# Mutational analysis of a nanobody designed against ComGF

Target, the competence type IV pilus minor pilin ComGF of Staphylococcus simulans: PLFKSVKTVNKHMDDASLCHYEFFAQDISREIKHIPIDKINVSNRRITLQEDSKQTAYIFSNRKIYKNINSRGNITLIQDISDFKVTKIDDKYLKVEMTLIENEEKYYKVLYL

Starting nanobody (VHH): QVQLVETGGGSVQAGDSLTLSCAASERTSSDYSIGWYRQVPGKEREPVAALDLFTGFTNYADSVEGRFTISRDNAKNTMYLRMSSLKPEDTAVYYCAAGLLFGSPEDRDYWGQGTQVTVSS

The two are predicted to dock like this:
């Protein structure tokens, strides 16, 4: 008996790259959780969260996403990103679309926040 | 290519006020931040104030909080730094800068040439 099937499937990212994506997704999901949508400003190059005197920004530049708090320093959260698109849906939530590159392969990720 | 030009520098006495201007040659990207930095000879350029063009958020260095105000002209393309209660330690060359990444001088996309501010005791 054969216990293995032949699949024509998209390649899966390796564990390290997937882990970096999941940490990014978890980090932004945690930061945004209690922020009213009207305090979230978006473009295809950044997502900015405003809380009283604290501003947290996720910035897409140089094929990376940086995290910045109060315009002080930039910390790279994830790299090897070729595309980043952010849409605010019905003034209620965000749709974040990203293209990750690993070993010259493209992986498309969608995150709803 | 955006060009930034600072004006308004000069010599003043401690306690005086001075306003710096930064004119841009064309509209900058709406998701940029703009800001002021200063440099004392022999030291690294340091951030002074920043204004997020997209959100309106402002941020100031602890040493100038409450004394300096960054703003922009409603007609666009010009940013200001109003400096009140000036101290001798505010003496420096002041630069305006713009870019998508915030904070660190090495992350800014565009710089002005600088304008000297000298505060005498």
């Amino acid at each position: 008996p054969l216990f293995k099937s032949v699949k024509t499937v998209n390649k899966h990212m390796d564990d390290a790259s997937l882990c970096h994506y999941e940490f990014f997704a978890q980090d932004i999901s945690r930061e945004i959780k209690h922020i009213p949508i009207d305090k979230i400003n978006v473009s295809n190059r950044r997502i900015t969260l405003q809380e009283d005197s604290k501003q947290t920004a996720y910035i897409f530049s140089n094929r990376k996403i940086y995290k910045n708090i109060n315009s002080r320093g930039n910390i790279t959260l994830i790299q090897d990103i070729s595309d980043f698109k952010v849409t605010k849906i019905d003034d209620k939530y965000l749709k974040v679309e990203m293209t990750l590159i690993e070993n010259e392969e493209k992986y498309y990720k969608v995150l709803y926040l | 290519q955006v060009q930034l030009v600072e004006t308004g520098g000069g010599s003043v006495q401690a306690g005086d006020s001075l306003t710096l201007s930064c004119a841009a040659s064309e509209r900058t990207s709406s998701d940029y931040s703009i800001g002021w930095y200063r440099q004392v000879p022999g030291k690294e350029r340091e951030p002074v104030a920043a204004l997020d063009l997209f959100t309106g958020f402002t941020n100031y260095a602890d040493s100038v909080e409450g004394r300096f105000t960054i703003s922009r002209d409603n007609a666009k393309n010009t940013m200001y730094l109003r400096m009140s209660s000036l101290k001798p330690e505010d003496t420096a060359v002041y630069y305006c800068a713009a870019g998508l990444l915030f904070g660190s001088p090495e992350d800014r996309d565009y710089w002005g040439q600088g304008t000297q501010v000298t505060v005498s005791s």

The target site comprises strands bearing Ser43, Arg46, Gln55, Ile59 and Tyr66, together with loop residues Arg45 and Asn70 through Asn74. In the starting design, the binder's CDR1 meets target Ser43 and Arg45, CDR2 covers the region around Arg46 and Gln55, and CDR3 lies against Ile59, Tyr66 and the Asn74 loop. Numbering is sequential along each chain and follows no antibody scheme.

All structures and affinity changes described here are computed predictions, not measurements. Each mutant is made from and compared with the current lead, initially the starting design.

(1) Binder Asp31, which hydrogen-bonds to target Ser43 and forms a salt bridge with Arg45, is mutated to Ala. The mutation is expected to reduce affinity. No reliable binding pose emerges, plausibly because a methyl group can supply neither polar interaction.

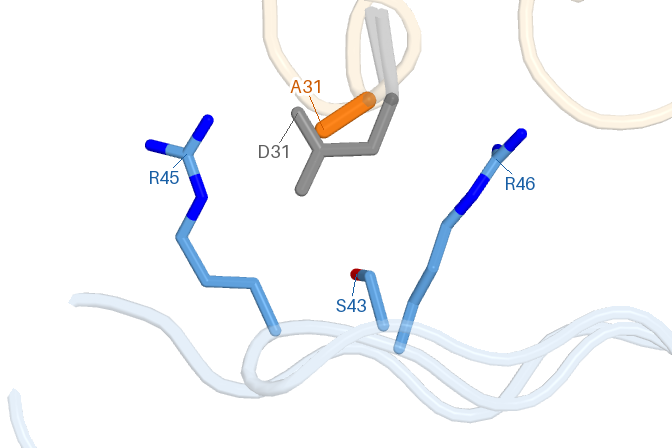
Asp31 to Ala, overlaid on the earlier pose near target Ser43, Arg45 and Arg46, with the old side chain gray, the new one orange and target residues blue. Each close-up shows one of several predicted models, with close polar atoms joined by dashes; the text follows the consensus of the predictions, so the two can differ.

(2) Asp31 to Thr is combined with Asp52 to Ser. Binder Asp31 pairs with target Arg45, while Asp52 pairs with target Arg46 and hydrogen-bonds to Gln55. Reduced affinity is expected, and the binder cannot be placed with confidence. Removing two acids that face arginines is a likely cause, although their shares cannot be separated.

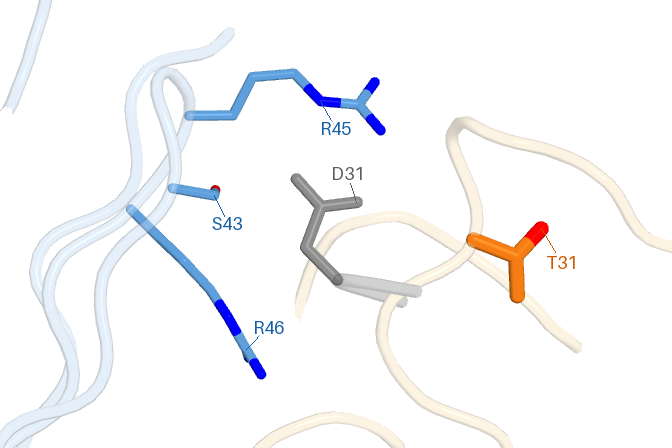
Asp31 to Thr, overlaid on the earlier pose, with target Ser43, Arg45 and Arg46.

(3) Leu101 to Met alters a CDR3 residue that rests against target Ile59, Tyr66 and Asn74. This is expected to reduce affinity. The modelled complex is uncertain; the patch may suit compact, branched leucine better than a longer, flexible chain.

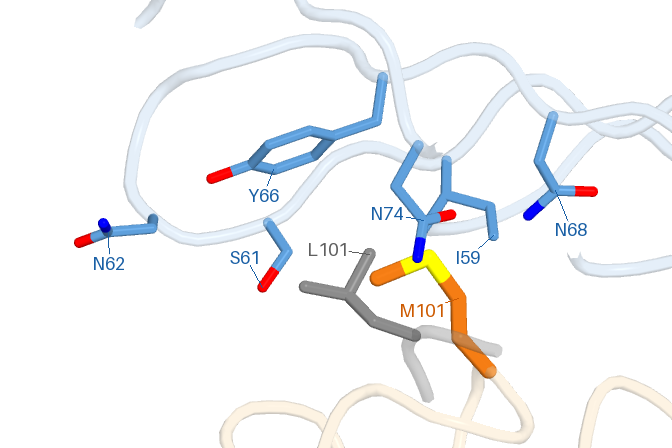
Leu101 to Met beside target Ile59, Tyr66 and Asn74.

(4) Phe54 to Ser removes a CDR2 ring lying over target Asn41, Val42 and Arg46. Predicted affinity is essentially unchanged, and the mutation is not kept. Serine hydrogen-bonds to target Arg46, which may offset the lost packing.

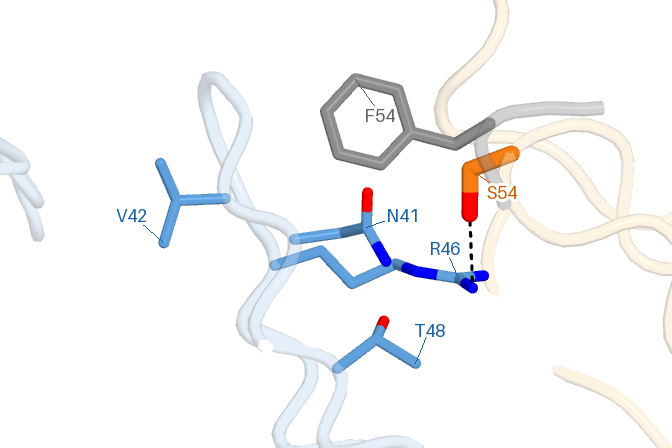
Phe54 to Ser beside target Asn41, Val42 and Arg46.

(5) Phe102 to Asn replaces a CDR3 residue whose ring contacts target Ile59, Asn68 and Ser71 and whose backbone hydrogen-bonds to Asn74. Little change in affinity is expected, so the current lead stands. Asparagine keeps the backbone bond, touches target Ser71 and hydrogen-bonds to its main chain. This may compensate for the missing ring and for CDR2 contacts lost with target Asn41, Gln50 and Gln55.

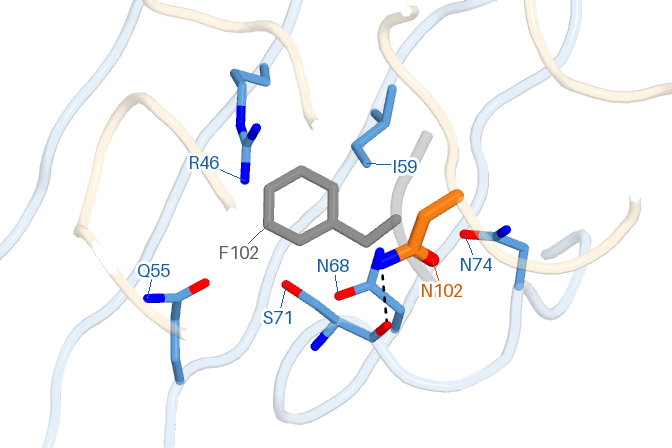
Phe102 to Asn beside target Ile59, Asn68, Ser71 and Asn74.

(6) Asp31 to Leu is paired with Leu100 to Ala. The aspartate bonds to target Ser43 and Arg45, and binder Leu100 lies against target Arg45 and Ile59. The pair is expected to reduce affinity and yields no dependable pose. Loss of both charge pairing and packing around target Arg45 could be responsible.

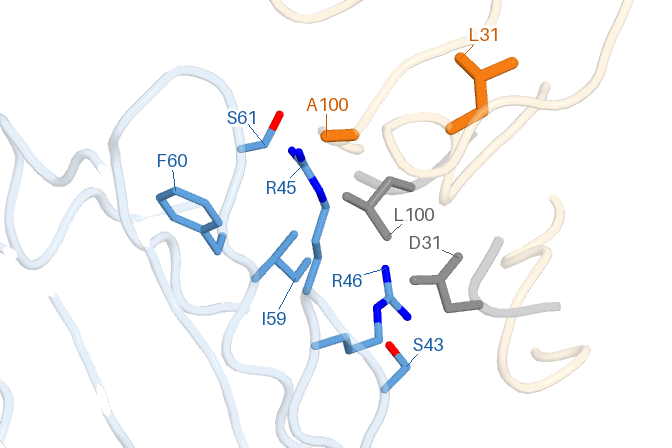
Asp31 to Leu and Leu100 to Ala beside target Ser43, Arg45 and Ile59.

(7) Asp31 to Ser, at the position facing target Ser43 and Arg45, accompanies Thr55 to Ser. Binder Thr55 touches target Asn41 and Thr48 and hydrogen-bonds to Gln55. A reduction in affinity is predicted, with the binding geometry unresolved. Serine retains threonine's hydroxyl but not aspartate's charge, making position 31 the likelier cause.

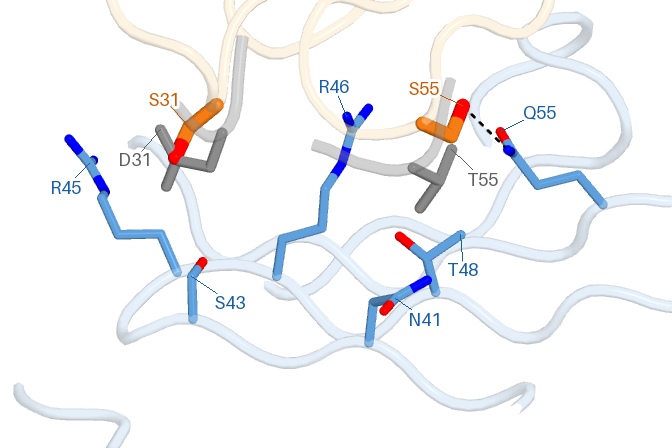
Asp31 to Ser and Thr55 to Ser beside target Ser43, Arg45, Thr48 and Gln55.

(8) Asp31 to Tyr and Phe102 to Trp alter the binder's contacts with target Ser43 and Arg45 and with Ile59, Asn68 and Ser71, respectively. Together they are expected to reduce affinity. No convincing complex is obtained. The missing carboxylate could suffice as an explanation, leaving the effect of tryptophan unknown.

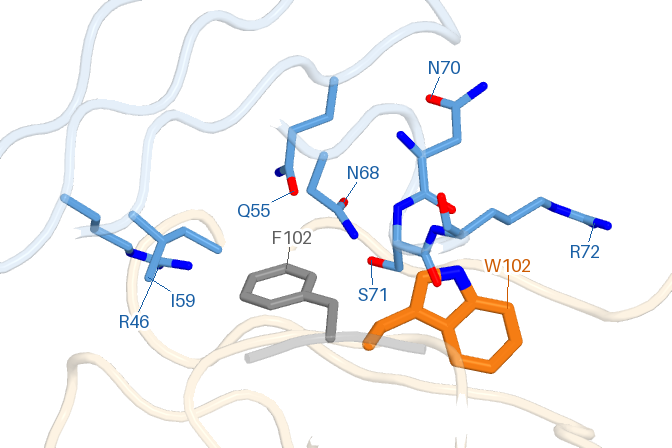
Phe102 to Trp, overlaid on the earlier pose, with target Ile59, Asn68 and Ser71.

(9) Phe102 to Pro removes the binder's aromatic contact with target Ile59, Asn68 and Ser71. The mutation is expected to enhance affinity, and this mutant becomes the current lead. Proline retains contact with target Ser71 and the backbone bond to Asn74. Elsewhere, binder Ser29 and Asp52 lose their hydrogen bonds to target Arg45 and Gln55, and binder Phe57 leaves target Ser53. The contacts thus do not explain the gain; proline may hold CDR3 in a favorable conformation.

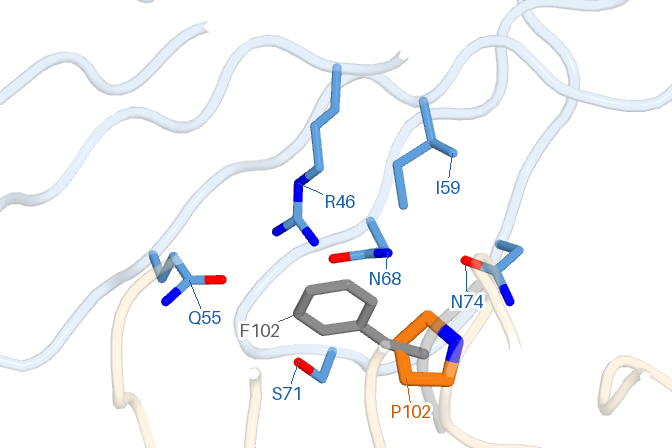
Phe102 to Pro beside target Ile59, Asn68, Ser71 and Asn74.

(10) Leu101 to Tyr puts an aromatic ring where the binder's leucine meets target Ile59, Tyr66 and Asn74. Affinity is expected to be greatly reduced. The binder has no well-defined placement, perhaps because the rigid phenol is too large for this patch.

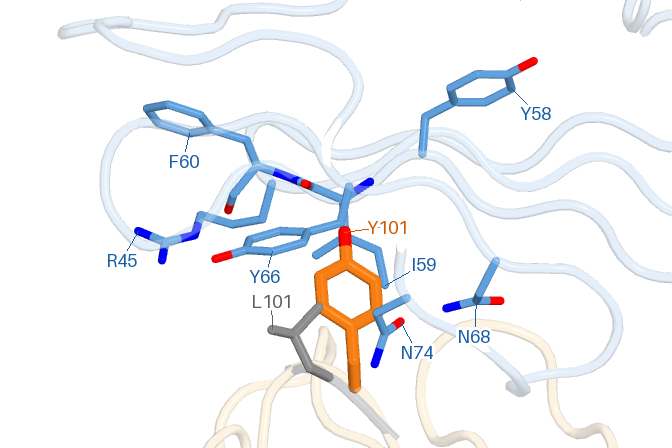
Leu101 to Tyr, overlaid on the earlier pose, with target Ile59, Tyr66 and Asn74.

(11) Asp52 to Trp and Phe54 to Leu are made together in CDR2. The aspartate forms a salt bridge with target Arg46, and the phenylalanine covers Asn41, Val42, Ser43 and Arg46. The combination is expected to reduce affinity. Tryptophan contacts target Arg46, Ala57 and Ile59 and hydrogen-bonds to Ser71, while leucine only grazes Val42 and Arg46. The new contacts apparently do not repay the lost salt bridge and ring packing.

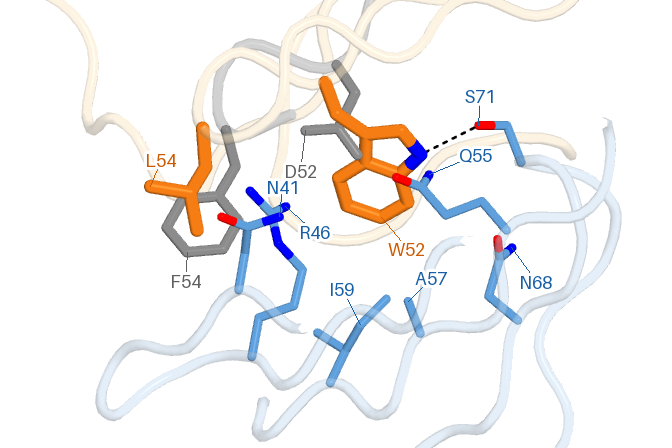
Asp52 to Trp and Phe54 to Leu beside target Arg46, Ala57, Ile59 and Ser71.

(12) Thr55 to Ser trims a binder residue that now touches target Thr48 and hydrogen-bonds to Gln55. Affinity is expected to stay about the same, and threonine is retained. Serine preserves the hydrogen bond without the packing, suggesting that the methyl group contributes little.

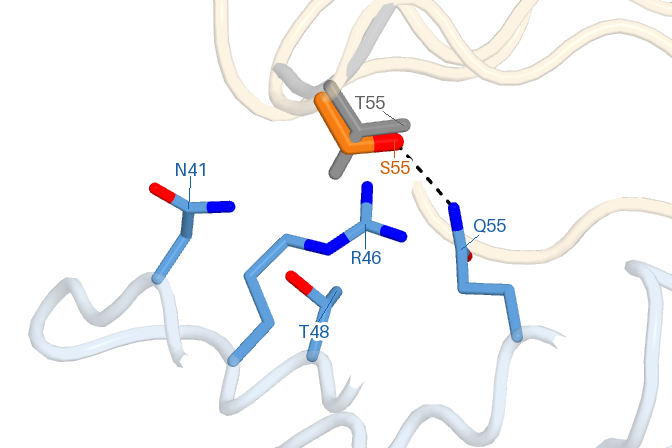
Thr55 to Ser beside target Asn41, Thr48 and Gln55.

(13) Asp31 to Glu is combined with Ser104 to Tyr. In the current lead, Asp31 hydrogen-bonds to target Ser43, rests against Arg45 and bonds through its backbone to Arg46; binder Ser104 has no persistent contact. Enhanced affinity is expected, and both mutations are carried forward. Glutamate keeps those contacts and adds a salt bridge with target Arg45, tyrosine lies against target Gly73, and binder Asp52 regains its bond to target Gln55. The acid's longer reach, the added packing or both may be responsible.

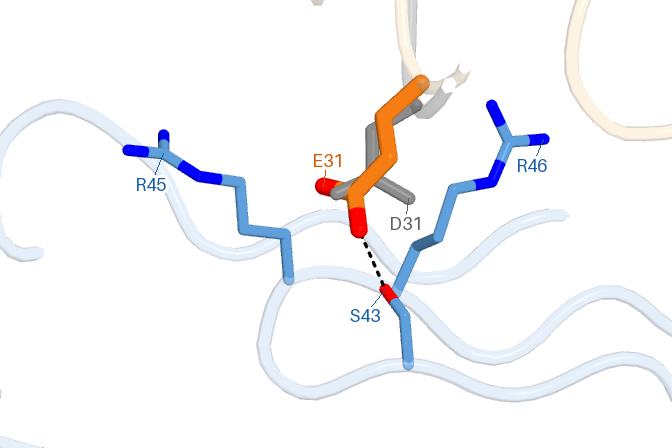
Asp31 to Glu beside target Ser43, Arg45 and Arg46.

(14) Leu101 to Ile and Tyr104 to Ile change the CDR3 residues that contact target Ile59, Tyr66 and Asn74, and target Gly73, respectively. This mutant is expected to have sharply reduced affinity, and its pose is unreliable. Branching next to the backbone may fit the loop poorly, but neither mutation can be singled out.

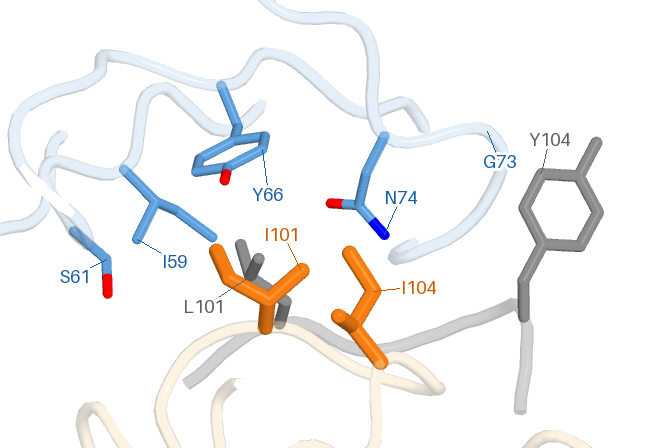
Leu101 to Ile and Tyr104 to Ile beside target Ile59, Tyr66, Gly73 and Asn74.

(15) Binder Asp107, which hydrogen-bonds to target Asn74, is mutated to Gly. A large reduction in affinity is expected. Glycine makes no lasting target contact, and binder Thr55 loses its packing against target Gln55. Besides deleting a hydrogen bond, glycine may loosen CDR3.

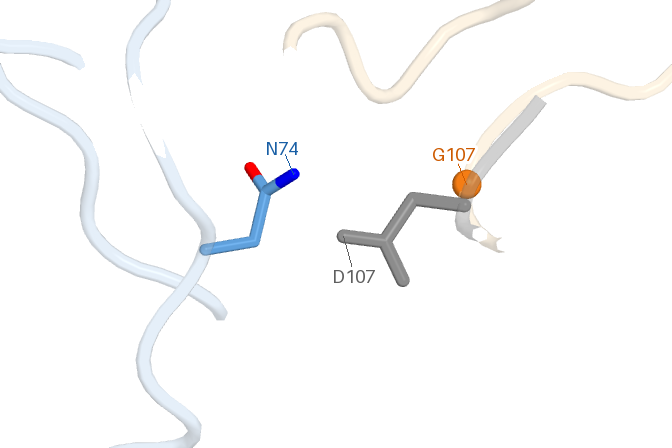
Asp107 to Gly beside target Asn74.

(16) Asp52 to Tyr replaces the CDR2 acid that engages target Arg46 and Gln55. The mutation is expected to reduce affinity markedly, and no credible pose is found. As with the serine and tryptophan mutants, the result is consistent with a need for negative charge opposite target Arg46.

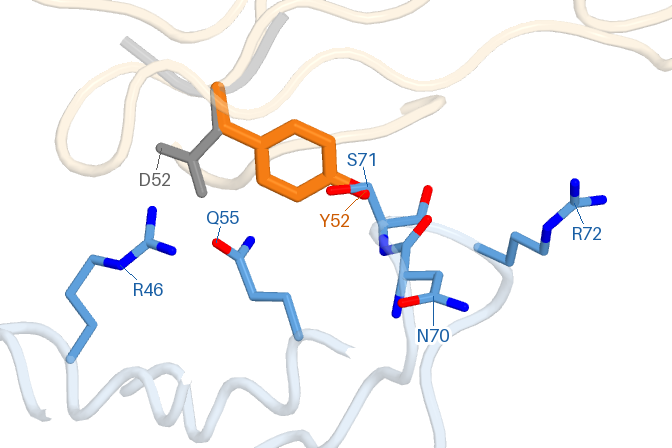
Asp52 to Tyr, overlaid on the earlier pose, with target Arg46, Gln55 and Ser71.

(17) Ser29 to Asp changes a CDR1 residue with no stable target contact in the current lead. It is expected to enhance affinity and is carried forward. The new carboxylate forms a salt bridge with target Arg45, whose broad guanidinium group appears able to engage both this residue and binder Glu31.

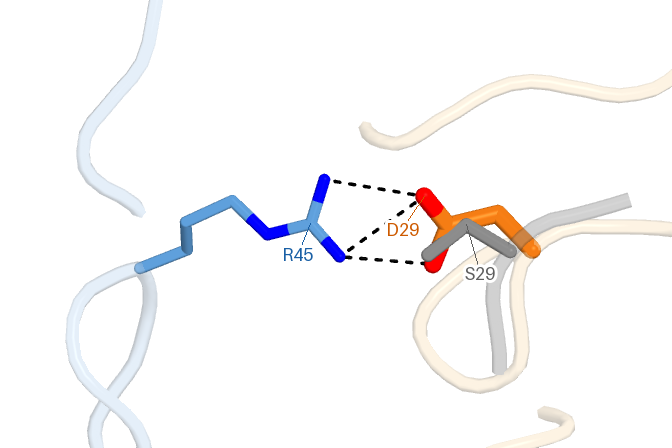
Ser29 to Asp beside target Arg45.

(18) Pro102 to Leu alters the binder residue that touches target Ser71 and bonds through its backbone to Asn74. Greatly reduced affinity is predicted. Leucine only brushes those residues, and the hydrogen bonds from binder Gly103 to target Ser71 and from binder Asp107 to target Asn74 disappear, although binder Phe57 gains contacts with target Gln50, Ser53 and Lys54. Since phenylalanine and asparagine behave alike here and proline outperforms phenylalanine and leucine, backbone restraint probably matters more than hydrophobicity.

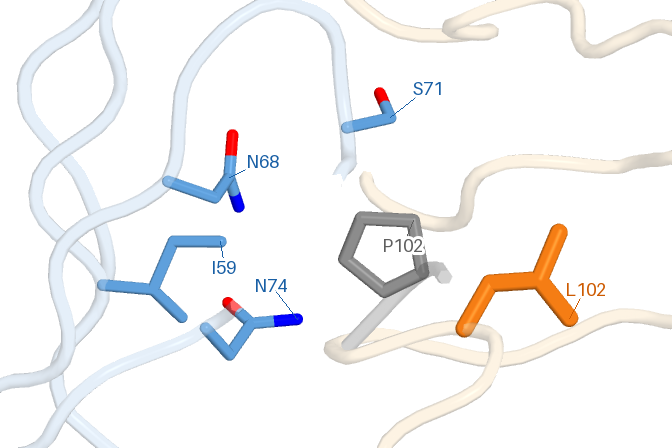
Pro102 to Leu beside target Ile59, Asn68, Ser71 and Asn74.

(19) Phe54 to Trp enlarges the binder ring that lies over target Asn41, Val42 and Arg46. No appreciable change in affinity is expected, and phenylalanine stays. Tryptophan also reaches target Ser43, and binder Leu100 gains contact with target Arg46, while binder Thr55 loses target Asn41. With serine also neutral, side-chain size seems to matter little here.

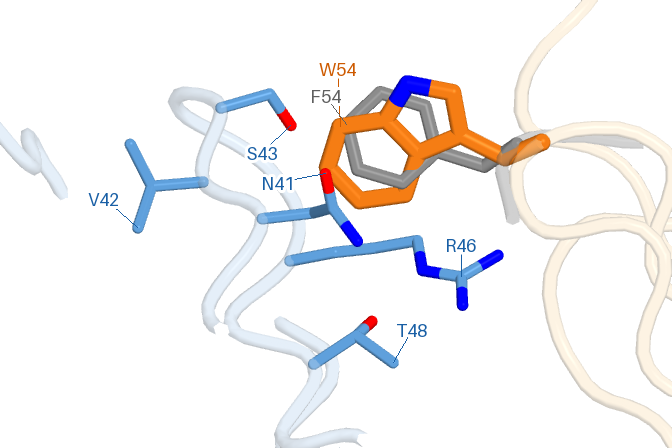
Phe54 to Trp beside target Asn41, Val42, Ser43 and Arg46.

The best design overall is mutant 17, which carries Ser29 to Asp, Asp31 to Glu, Phe102 to Pro and Ser104 to Tyr. Its interface is modelled with confidence, and together these mutations are expected to enhance affinity greatly over the starting design.

Final nanobody: QVQLVETGGGSVQAGDSLTLSCAASERTDSEYSIGWYRQVPGKEREPVAALDLFTGFTNYADSVEGRFTISRDNAKNTMYLRMSSLKPEDTAVYYCAAGLLPGYPEDRDYWGQGTQVTVSS

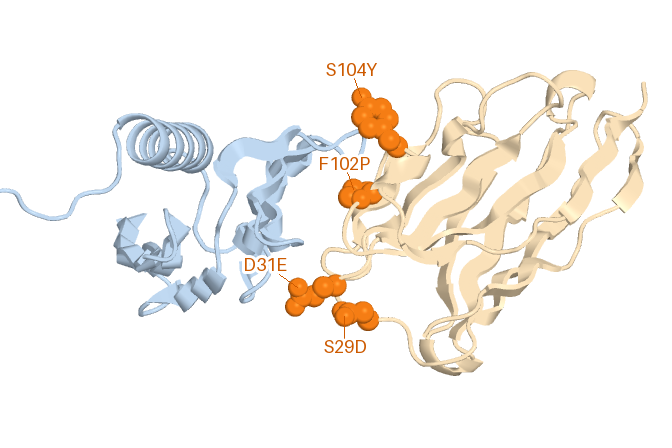
The final complex, with the target pale blue, the binder pale orange and side chains that differ from the start as orange spheres.

Against this target, the predictions favor acidic binder residues facing the adjacent arginines: Asp29 and Glu31 for target Arg45, and Asp52 for target Arg46. In CDR3 they favor Leu101 against target Ile59 and Tyr66, a restrained Pro102 beside target Ser71, and Asp107 hydrogen-bonded to target Asn74. Binder Leu100 and Tyr104 add packing, although neither is tested alone. Binder position 54 tolerates serine or tryptophan, and position 55 accepts either serine or threonine, with no predicted gain. The changes to avoid, by these predictions, are removing the acid at binder position 31, 52 or 107, exchanging Leu101 even for another hydrophobic residue, and trading Pro102 for a larger nonpolar side chain.